Our target is a flavin reductase like domain-containing protein.

Here is its sequence: MDIQWGSEGAHKFTTNVGLITSNGPHGDNIMAAEWTHQISYSPGLIMVNIGFDKATEENIKAGKEFGVSLAAEDQNVVSSVAGGSSGREVDKIAVLKELGVEFYKGKKINALMVKGAAMNVECRLVEAIKLGDHMAFVGEAVEIEVHDKNAVLYHAGRYHKIGEPVQKPDDAERESIKNLVEKHRK

And here is the minibinder we start from: SHRVRVLREDGKELSRIEFDPNGEEVELVVEIGDNKLDVVVFVWENNGKRFIIVRIYVNDDEVDVFAARLNETQEATVEAGDDEIVVKIEPLD

Computed backbone of the complex, before any changes:
Amino acid sequence: MDIQWGSEGAHKFTTNVGLITSNGPHGDNIMAAEWTHQISYSPGLIMVNIGFDKATEENIKAGKEFGVSLAAEDQNVVSSVAGGSSGREVDKIAVLKELGVEFYKGKKINALMVKGAAMNVECRLVEAIKLGDHMAFVGEAVEIEVHDKNAVLYHAGRYHKIGEPVQKPDDAERESIKNLVEKHRK
Amino acid sequence: SHRVRVLREDGKELSRIEFDPNGEEVELVVEIGDNKLDVVVFVWENNGKRFIIVRIYVNDDEVDVFAARLNETQEATVEAGDDEIVVKIEPLD
């Protein structure tokens, strides 16, 4: 069965937003990918899931590298613009620059990085995997900049800030859990 | 203040709302046949520049976003089912 975009089931997922930058046959390009995840500590691996026929897909296949900028809480508009139009038809980098967004050239890759993101990672492509209706590009981190900002949350078509932490278990509950874990130790 | 209008392609106005750039975000919801159009309007400041942002959803799917300077008229056309809908923002004075 399918889990359609915009369906009630799909809306249960909460993600960050990866601003995915690349350079290749389509020049410098940017798109938004909600399906952007860390998948390994050592080596540091990031996976981005890109729909077929995107300018970003062709750029990554050709250039074997891409940038990942995690959109910050004040970059919801950047995410909307990056995700809204085709890079085949619209120069989204130019649009974002007119909106006051700044970029820098990657230190290790031939692609732009987004200034002001929560985290910027420059990636070399290590694997491309067709998974259903998306191509999963796995990149090894070769440069990282981390900033003191929260990434924006994407949930059910809307952008959110990270809210208050959920209440922790108290000491009695923690002890009870510890005892149950010991009880069921193999 | 500003006016946000939702129009059919032929110019028929389906709905409107006023937006104050110094006020809170506004949302305009319009039913178009079996489709729902949501228009969210807010001010976004980036690197010292202020913009009025119009984000458009059809059936809870974000389909477009556009920006206007505070004294600028802007519009976008989106599809809702078989209908083409124009969303426009304009200054009142």
């Amino acid at each position: 069965m399918d889990i359609q975009w915009g369906s009630e089931g799909a809306h249960k997922f909460t993600t960050n937003v990866g601003l995915i930058t690349s350079n290749g046959p389509h020049g410098d390009n940017i798109m938004a990918a909600e399906w952007t995840h860390q998948i390994s500590y050592s080596p540091g691996l990031i996976m981005v899931n890109i729909g077929f026929d995107k300018a970003t897909e062709e750029n990554i296949k050709a250039g074997k590298e891409f940038g990942v900028s995690l959109a910050a809480e004040d970059q919801n508009v950047v995410s909307s613009v990056a995700g809204g139009s085709s890079g085949r038809e619209v120069d989204k980098i130019a649009v974002l620059k007119e909106l006051g967004v700044e970029f820098y050239k990657g230190k290790k890759i031939n692609a732009l990085m987004v200034k002001g993101a929560a985290m910027n990672v420059e990636c070399r492509l290590v694997e491309a995997i067709k998974l259903g209706d998306h191509m999963a590009f796995v990149g090894e981190a070769v440069e990282i900049e981390v900033h003191d900002k929260n990434a924006v949350l994407y949930h059910a078509g809307r952008y959110h800030k990270i809210g208050e932490p959920v209440q922790k278990p108290d000491d009695a509950e923690r002890e009870s859990i510890k005892n149950l874990v010991e009880k069921h130790r193999k | 203040s500003h006016r946000v209008r939702v129009l059919r392609e032929d110019g028929k106005e389906l709905s409107r709302i006023e937006f104050d750039p110094n006020g809170e975000e506004v949302e305009l919801v319009v039913e178009i046949g079996d489709n729902k159009l949501d228009v969210v309007v807010f001010v976004w400041e980036n690197n010292g520049k202020r913009f009025i942002i119009v984000r458009i959803y059809v059936n809870d799917d974000e389909v477009d976003v556009f920006a206007a300077r505070l004294n600028e008229t802007q519009e976008a056309t989106v599809e809702a089912g078989d209908d083409e809908i124009v969303v426009k923002i304009e200054p009142l004075d």

The structures and binding effects that follow may be plausible, but all are computed predictions, not measurements.

Our first variant makes two mutations in the binder, R55P and V65I. Arg55 hydrogen-bonds to the target's Ser80 and lies against its Tyr159, while Val65 rests on target Ser80 and Val81. The calculation disfavors the pair. Pro55 has no lasting contact, Ile65 keeps only Ser80, and hydrogen bonds shift elsewhere. Proline lacks the backbone NH that strands use to pair, so it probably suits this strand poorly. The starting design remains our baseline, the best so far.

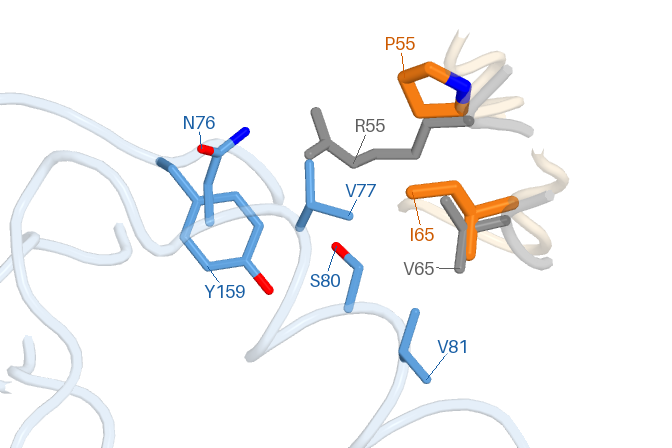
V65I and R55P near target Ser80, Val81 and Tyr159, with old side chains gray, new ones orange and target residues blue. Throughout, dashed lines are the polar contacts of just the one model drawn; some don't hold up in repeat predictions, and the text doesn't count them.

Now take R55F with D61M. This again replaces the arginine that meets target Ser80 and Tyr159, along with Asp61, which hydrogen-bonds to target Trp5. The variant is favored by the calculation and becomes the baseline. Phe55 lies across the target's Val77, Ser80 and Tyr159, and Met61 settles against its Trp5 and Gly6. Nonpolar packing seems to more than repay the lost hydrogen bonds, including one from binder Tyr57 to the backbone of target Gly157, though we cannot divide the credit between the mutations.

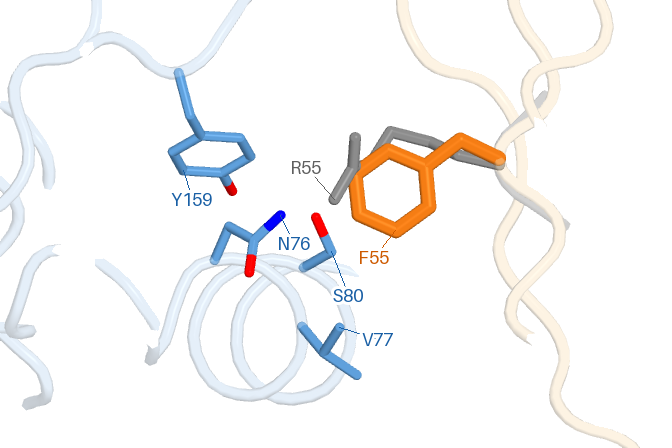
R55F beside target Val77, Ser80 and Tyr159.

Next come Y57K and V65Q. Binder Tyr57 leans on target Arg158, and Val65 covers target Ser80 and Val81. This combination is strongly disfavored. The binder can no longer be placed with confidence, so we have no new contacts to read. Plausibly, lysine is repelled by the arginine, and polar glutamine makes a poor partner for a valine.

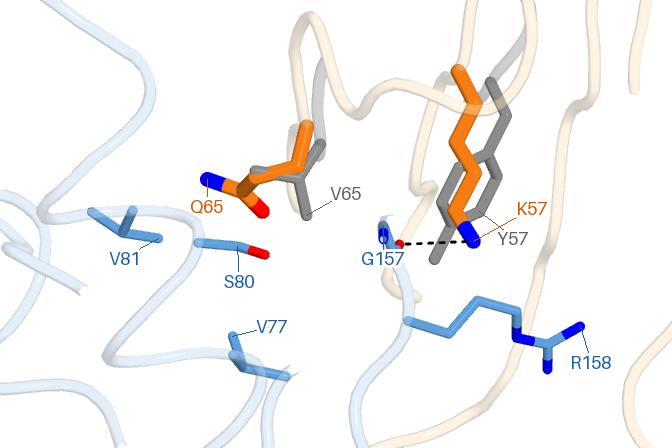
V65Q and Y57K with target Ser80, Val81 and Arg158.

What about F42L with K49G? Phe42 sits against target Val77, and Lys49 just grazes target Lys97, Glu98 and Gly100. The calculation disfavors this by a wide margin. Leu42 loses Val77 and only brushes target Asn76, Gly49 makes no stable contact, and binder Phe55 slips off target Tyr159. Leucine may lack the reach needed here, and glycine may loosen its strand.

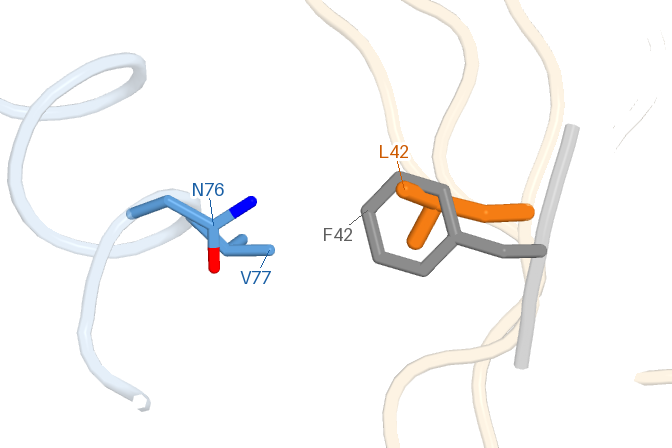
F42L next to target Asn76 and Val77.

We turn to K49T and Y57F, changing that same lightly engaged lysine and the tyrosine that rests on target Arg158. The result is disfavored. Phe57 still meets the arginine, while Thr49 holds no steady contact. The missing hydroxyl or the lysine's glancing contacts could matter, but so little changes that the contacts don't really explain the outcome.

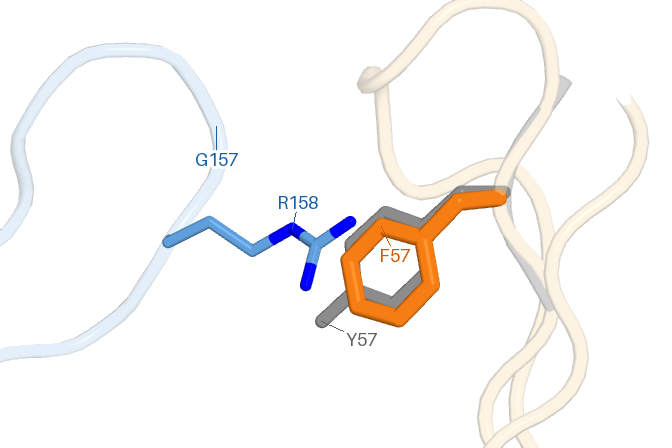
Y57F alongside target Gly157 and Arg158.

Consider W44F together with K49E. Trp44 hydrogen-bonds to the backbone of target Asp74 and spreads over the target's Val77, Val78 and Leu99, while Lys49 lies near target Glu98. The calculation strongly disfavors the variant, and no reliable pose emerges. Phenylalanine offers a smaller surface and no NH to donate, which may leave this patch poorly covered. A glutamate near Glu98 could add repulsion.

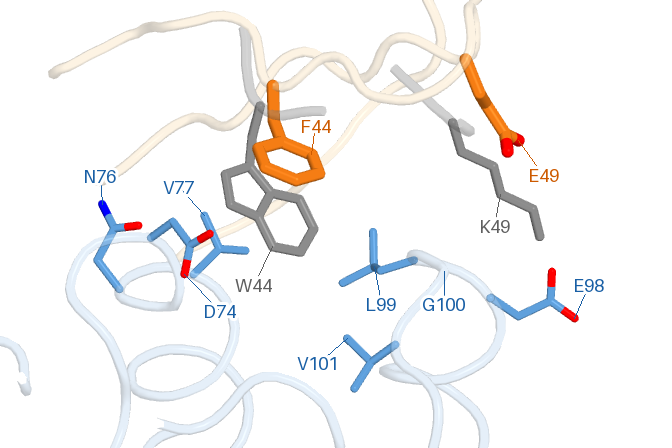
W44F and K49E laid onto the earlier design's pose, near target Asp74, Val77, Glu98 and Leu99.

With D38N and Y57Q, we change two partners of target Arg158: Asp38 forms a salt bridge with it, and Tyr57 packs against it. This pair is heavily disfavored. Asn38 loses hold of the target, Gln57 hydrogen-bonds to the backbone of target Gly157 instead, and binder Phe55 leaves target Tyr159. Apparently that hydrogen bond cannot replace a complementary charge and a ring beside the arginine.

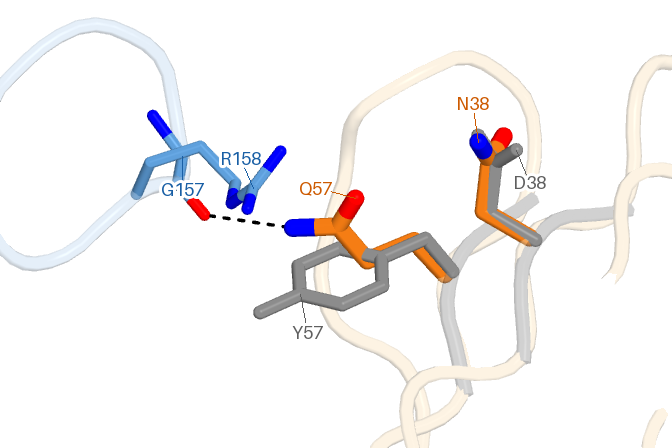
Y57Q and D38N around target Gly157 and Arg158.

The next variant introduces leucines, through I53L and E62L. Ile53 touches target Val77, and Glu62 hydrogen-bonds to target Ser80. It is strongly disfavored by the calculation, with no trustworthy placement of the binder. Leucine's side chain cannot hydrogen-bond to the serine, and it generally suits a strand less well than beta-branched isoleucine does. Either effect could contribute.

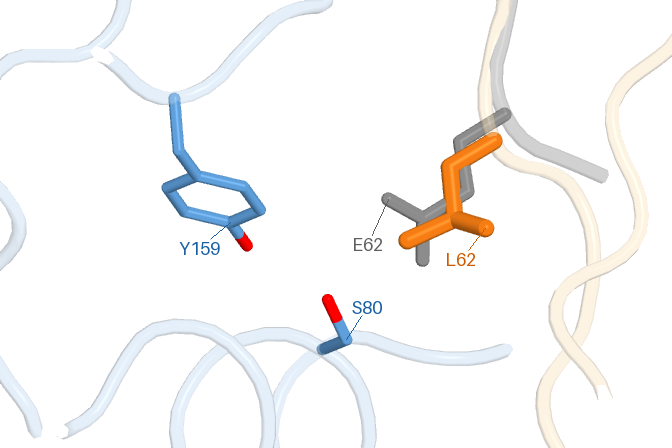
E62L with target Ser80 and Tyr159.

Let's look at F55P and E62K. Phe55 covers the target's Val77, Ser80 and Tyr159, and Glu62 bonds to that same serine. The calculation disfavors the change sharply. Lys62 still hydrogen-bonds to Ser80, and binder Tyr57 gains a hydrogen bond to target Arg158, but Pro55 again makes no lasting contact. I suspect the lost ring and a disturbed strand, although the charge reversal may also cost something.

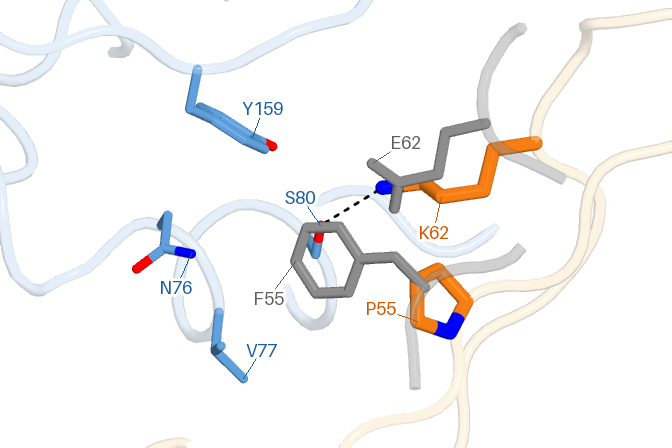
E62K and F55P near target Val77, Ser80 and Tyr159.

Now we pair Y57I with R69F. Tyr57 lies against target Arg158, while Arg69, in a binder loop, scarcely reaches target Glu98. This one is disfavored. Ile57 keeps contact with the arginine, Phe69 finds no steady partner, and the backbone of binder Asp60 gains a hydrogen bond to target His11. Perhaps a branched aliphatic group matches arginine less well than tyrosine does, but the contacts don't settle it.

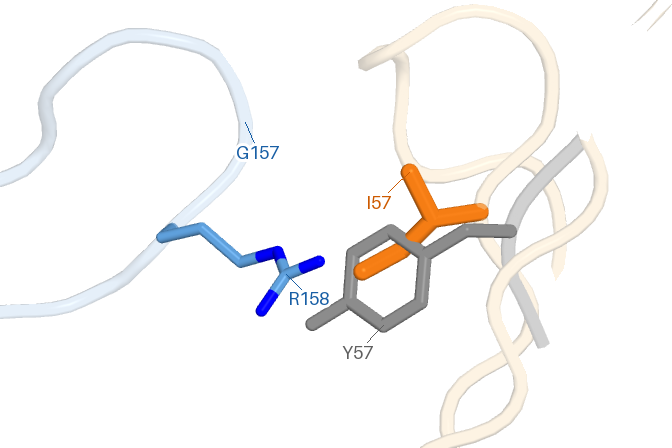
Y57I beside target Gly157 and Arg158.

Suppose we make F51R and E62Y. Phe51 rests on target Leu99, and Glu62 has its hydrogen bond to target Ser80. The calculation disfavors the variant, although the new contacts look attractive. Arg51 keeps Leu99 and adds a salt bridge to target Glu98 and a hydrogen bond to its backbone. Tyr62 packs against Ser80 and bonds to its backbone. However, binder Trp44 and Asn46 lose their hydrogen bonds to target Asp74 and Leu99, respectively. Those losses, and the cost of stripping water from an arginine, may outweigh the gains.

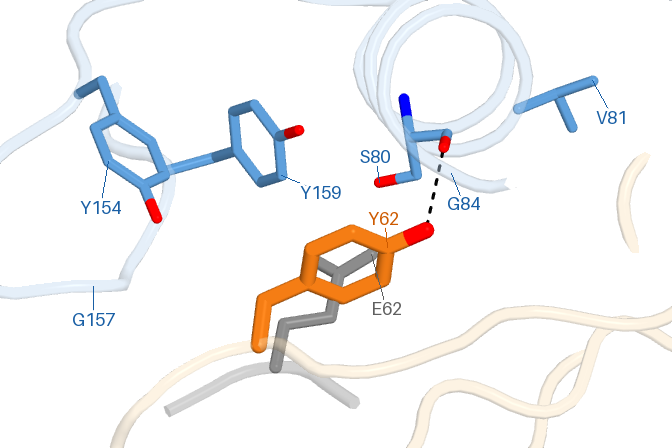
E62Y among target Ser80, Val81, Gly84 and Tyr159.

That brings us to W44L with N46S. Trp44 bonds to target Asp74 and covers the target's Val77, Val78 and Leu99, while Asn46 hydrogen-bonds to the backbone of target Leu99 and Gly100. The pair is strongly disfavored, and the binder's position becomes uncertain. Leucine is nonpolar, but probably too small to stand in for the indole ring, and it cannot supply the ring's hydrogen bond.

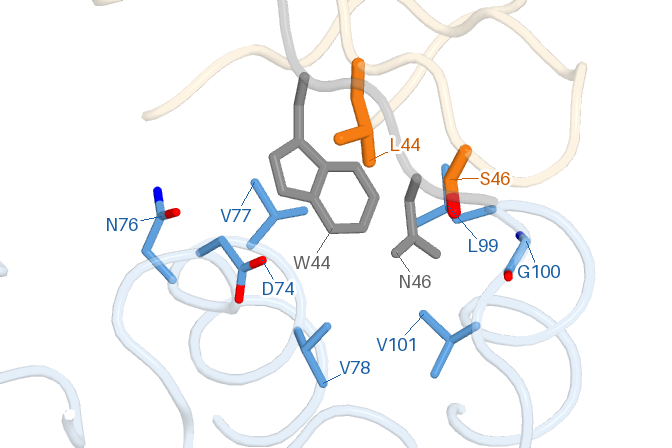
W44L and N46S with target Asp74, Val77, Val78, Leu99 and Gly100.

A related variant combines W44L with N46A, replacing the same tryptophan on the nonpolar patch and the same asparagine along the target backbone. The calculation again disfavors it heavily and gives no dependable pose. Alanine removes side-chain hydrogen bonding at position 46 altogether, but the shared loss of tryptophan looks like the common cause.

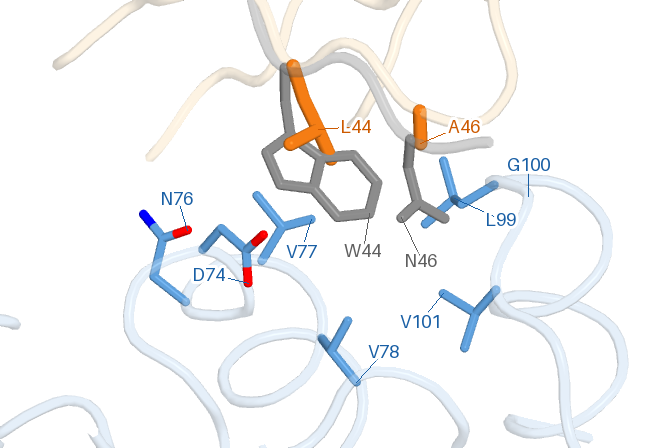
W44L and N46A laid onto the earlier design's pose, beside target Val77, Val78, Leu99 and Gly100.

Then we have N46S with D60Q. Asn46 bonds to the backbone of target Leu99 and Gly100, and Asp60, in a binder loop, skims target His11 and Ala156 through Arg158. This variant is favored, and both mutations join the baseline. Ser46 nestles against Gly100 and hydrogen-bonds to its backbone, while Gln60 only brushes His11, Ala156 and Gly157. A small polar side chain may fit well against this target loop, though either mutation could supply the gain. Since serine is acceptable here, W44L was probably the main liability in the previous two variants.

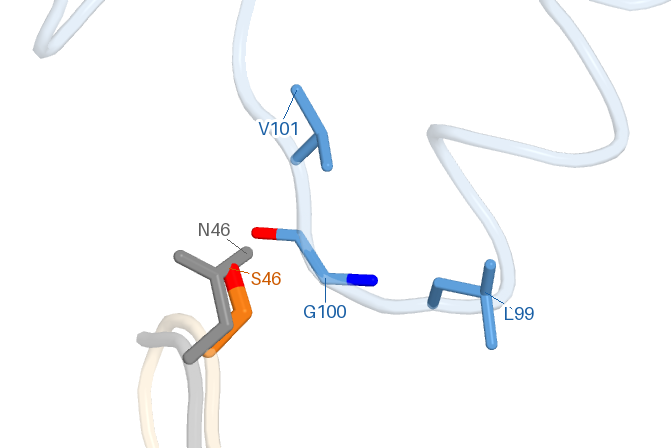
N46S next to target Leu99, Gly100 and Val101.

On this baseline we make R16E and F42M. Arg16 has no stable contact with the target, and Phe42 sits against target Val77. The calculation favors the pair, so both are carried forward. Glu16 also stays out of contact, and Met42 keeps Val77, perhaps because its flexible, unbranched chain reaches where leucine does not. Binder Trp44 moves its hydrogen bond from the backbone of target Asp74 to that of Leu99. Binder Lys49 now touches Leu99 and bonds to the backbone of target Lys97, while Phe55 gives up target Tyr159. The gain may come from this resettling or from the changed charge at position 16.

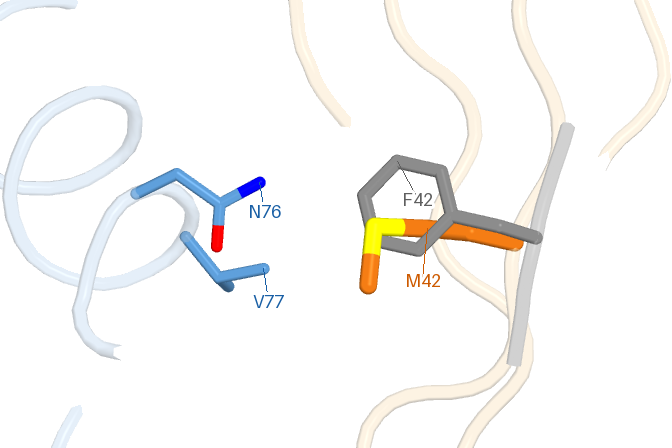
F42M alongside target Asn76 and Val77.

Next, take F51I and E62N. Phe51 now lies against target Glu98 and Leu99, and Glu62 still hydrogen-bonds to target Ser80. The variant is strongly disfavored by the calculation, which finds no convincing pose. Both replacements are shorter than the originals, so they may simply fail to reach their partners.

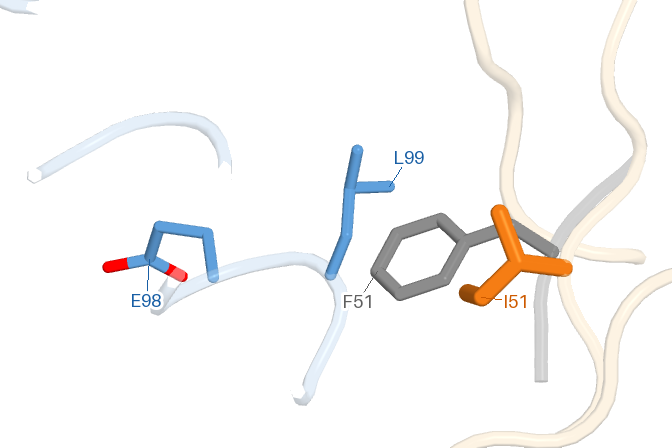
F51I laid onto the earlier design's pose, near target Glu98 and Leu99.

Now consider W44M with Y57T. Trp44 covers the target's Val77, Val78 and Leu99 and bonds to the Leu99 backbone, while Tyr57 leans on target Arg158. The calculation disfavors this by a large margin, leaving the pose unresolved and the baseline unchanged. Removing both aromatic rings probably strips too much packing surface from separate parts of the interface.

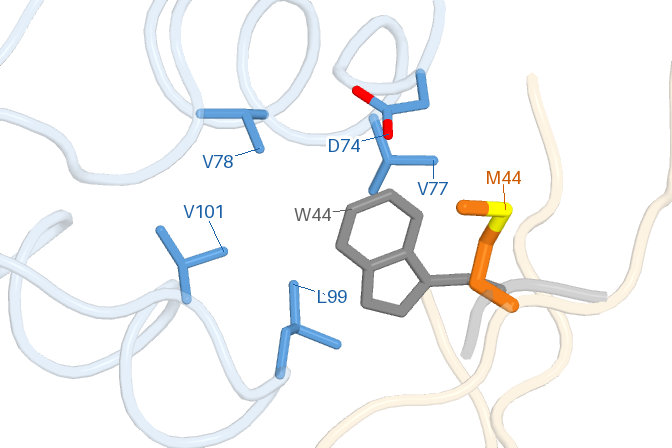
W44M laid onto the earlier design's pose, with target Asp74, Val77, Val78 and Leu99.

So our best design overall carries R16E, F42M, N46S, R55F, D60Q and D61M. The calculation strongly favors it over the start, and its interface is predicted with confidence.

Here is its sequence: SHRVRVLREDGKELSEIEFDPNGEEVELVVEIGDNKLDVVVMVWESNGKRFIIVFIYVNQMEVDVFAARLNETQEATVEAGDDEIVVKIEPLD

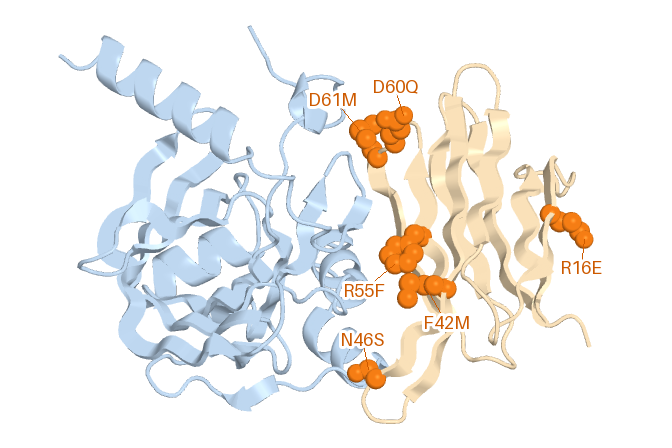
The whole final complex, with the target pale blue, the binder pale orange and side chains that differ from the start as orange spheres.

What, then, does this target want from a binder? The predictions favor a sheet that lays nonpolar side chains over the target's Val77, Val78, Val81 and Leu99. On the binder, that means tryptophan at 44, phenylalanine at 51 and 55, methionine or phenylalanine at 42, isoleucine at 53 and valine at 65, with methionine at 61 reaching target Trp5.

Around that patch, they favor well-placed polar groups. Binder Glu27 and Asp38 form salt bridges with target Arg158, and Tyr57 rests against it. Binder Glu62 hydrogen-bonds to target Ser80, while Ser46 and Lys49 engage the target backbone at Gly100 and Lys97.

The predictions argue against proline or glycine in the contacting strands, smaller residues at 44, and removing the charge at 38. Every variant that replaces Lys49, Phe51, Tyr57 or Glu62 is disfavored too, even when new hydrogen bonds appear. Because the mutations always come in pairs, each of these single-position preferences remains an inference.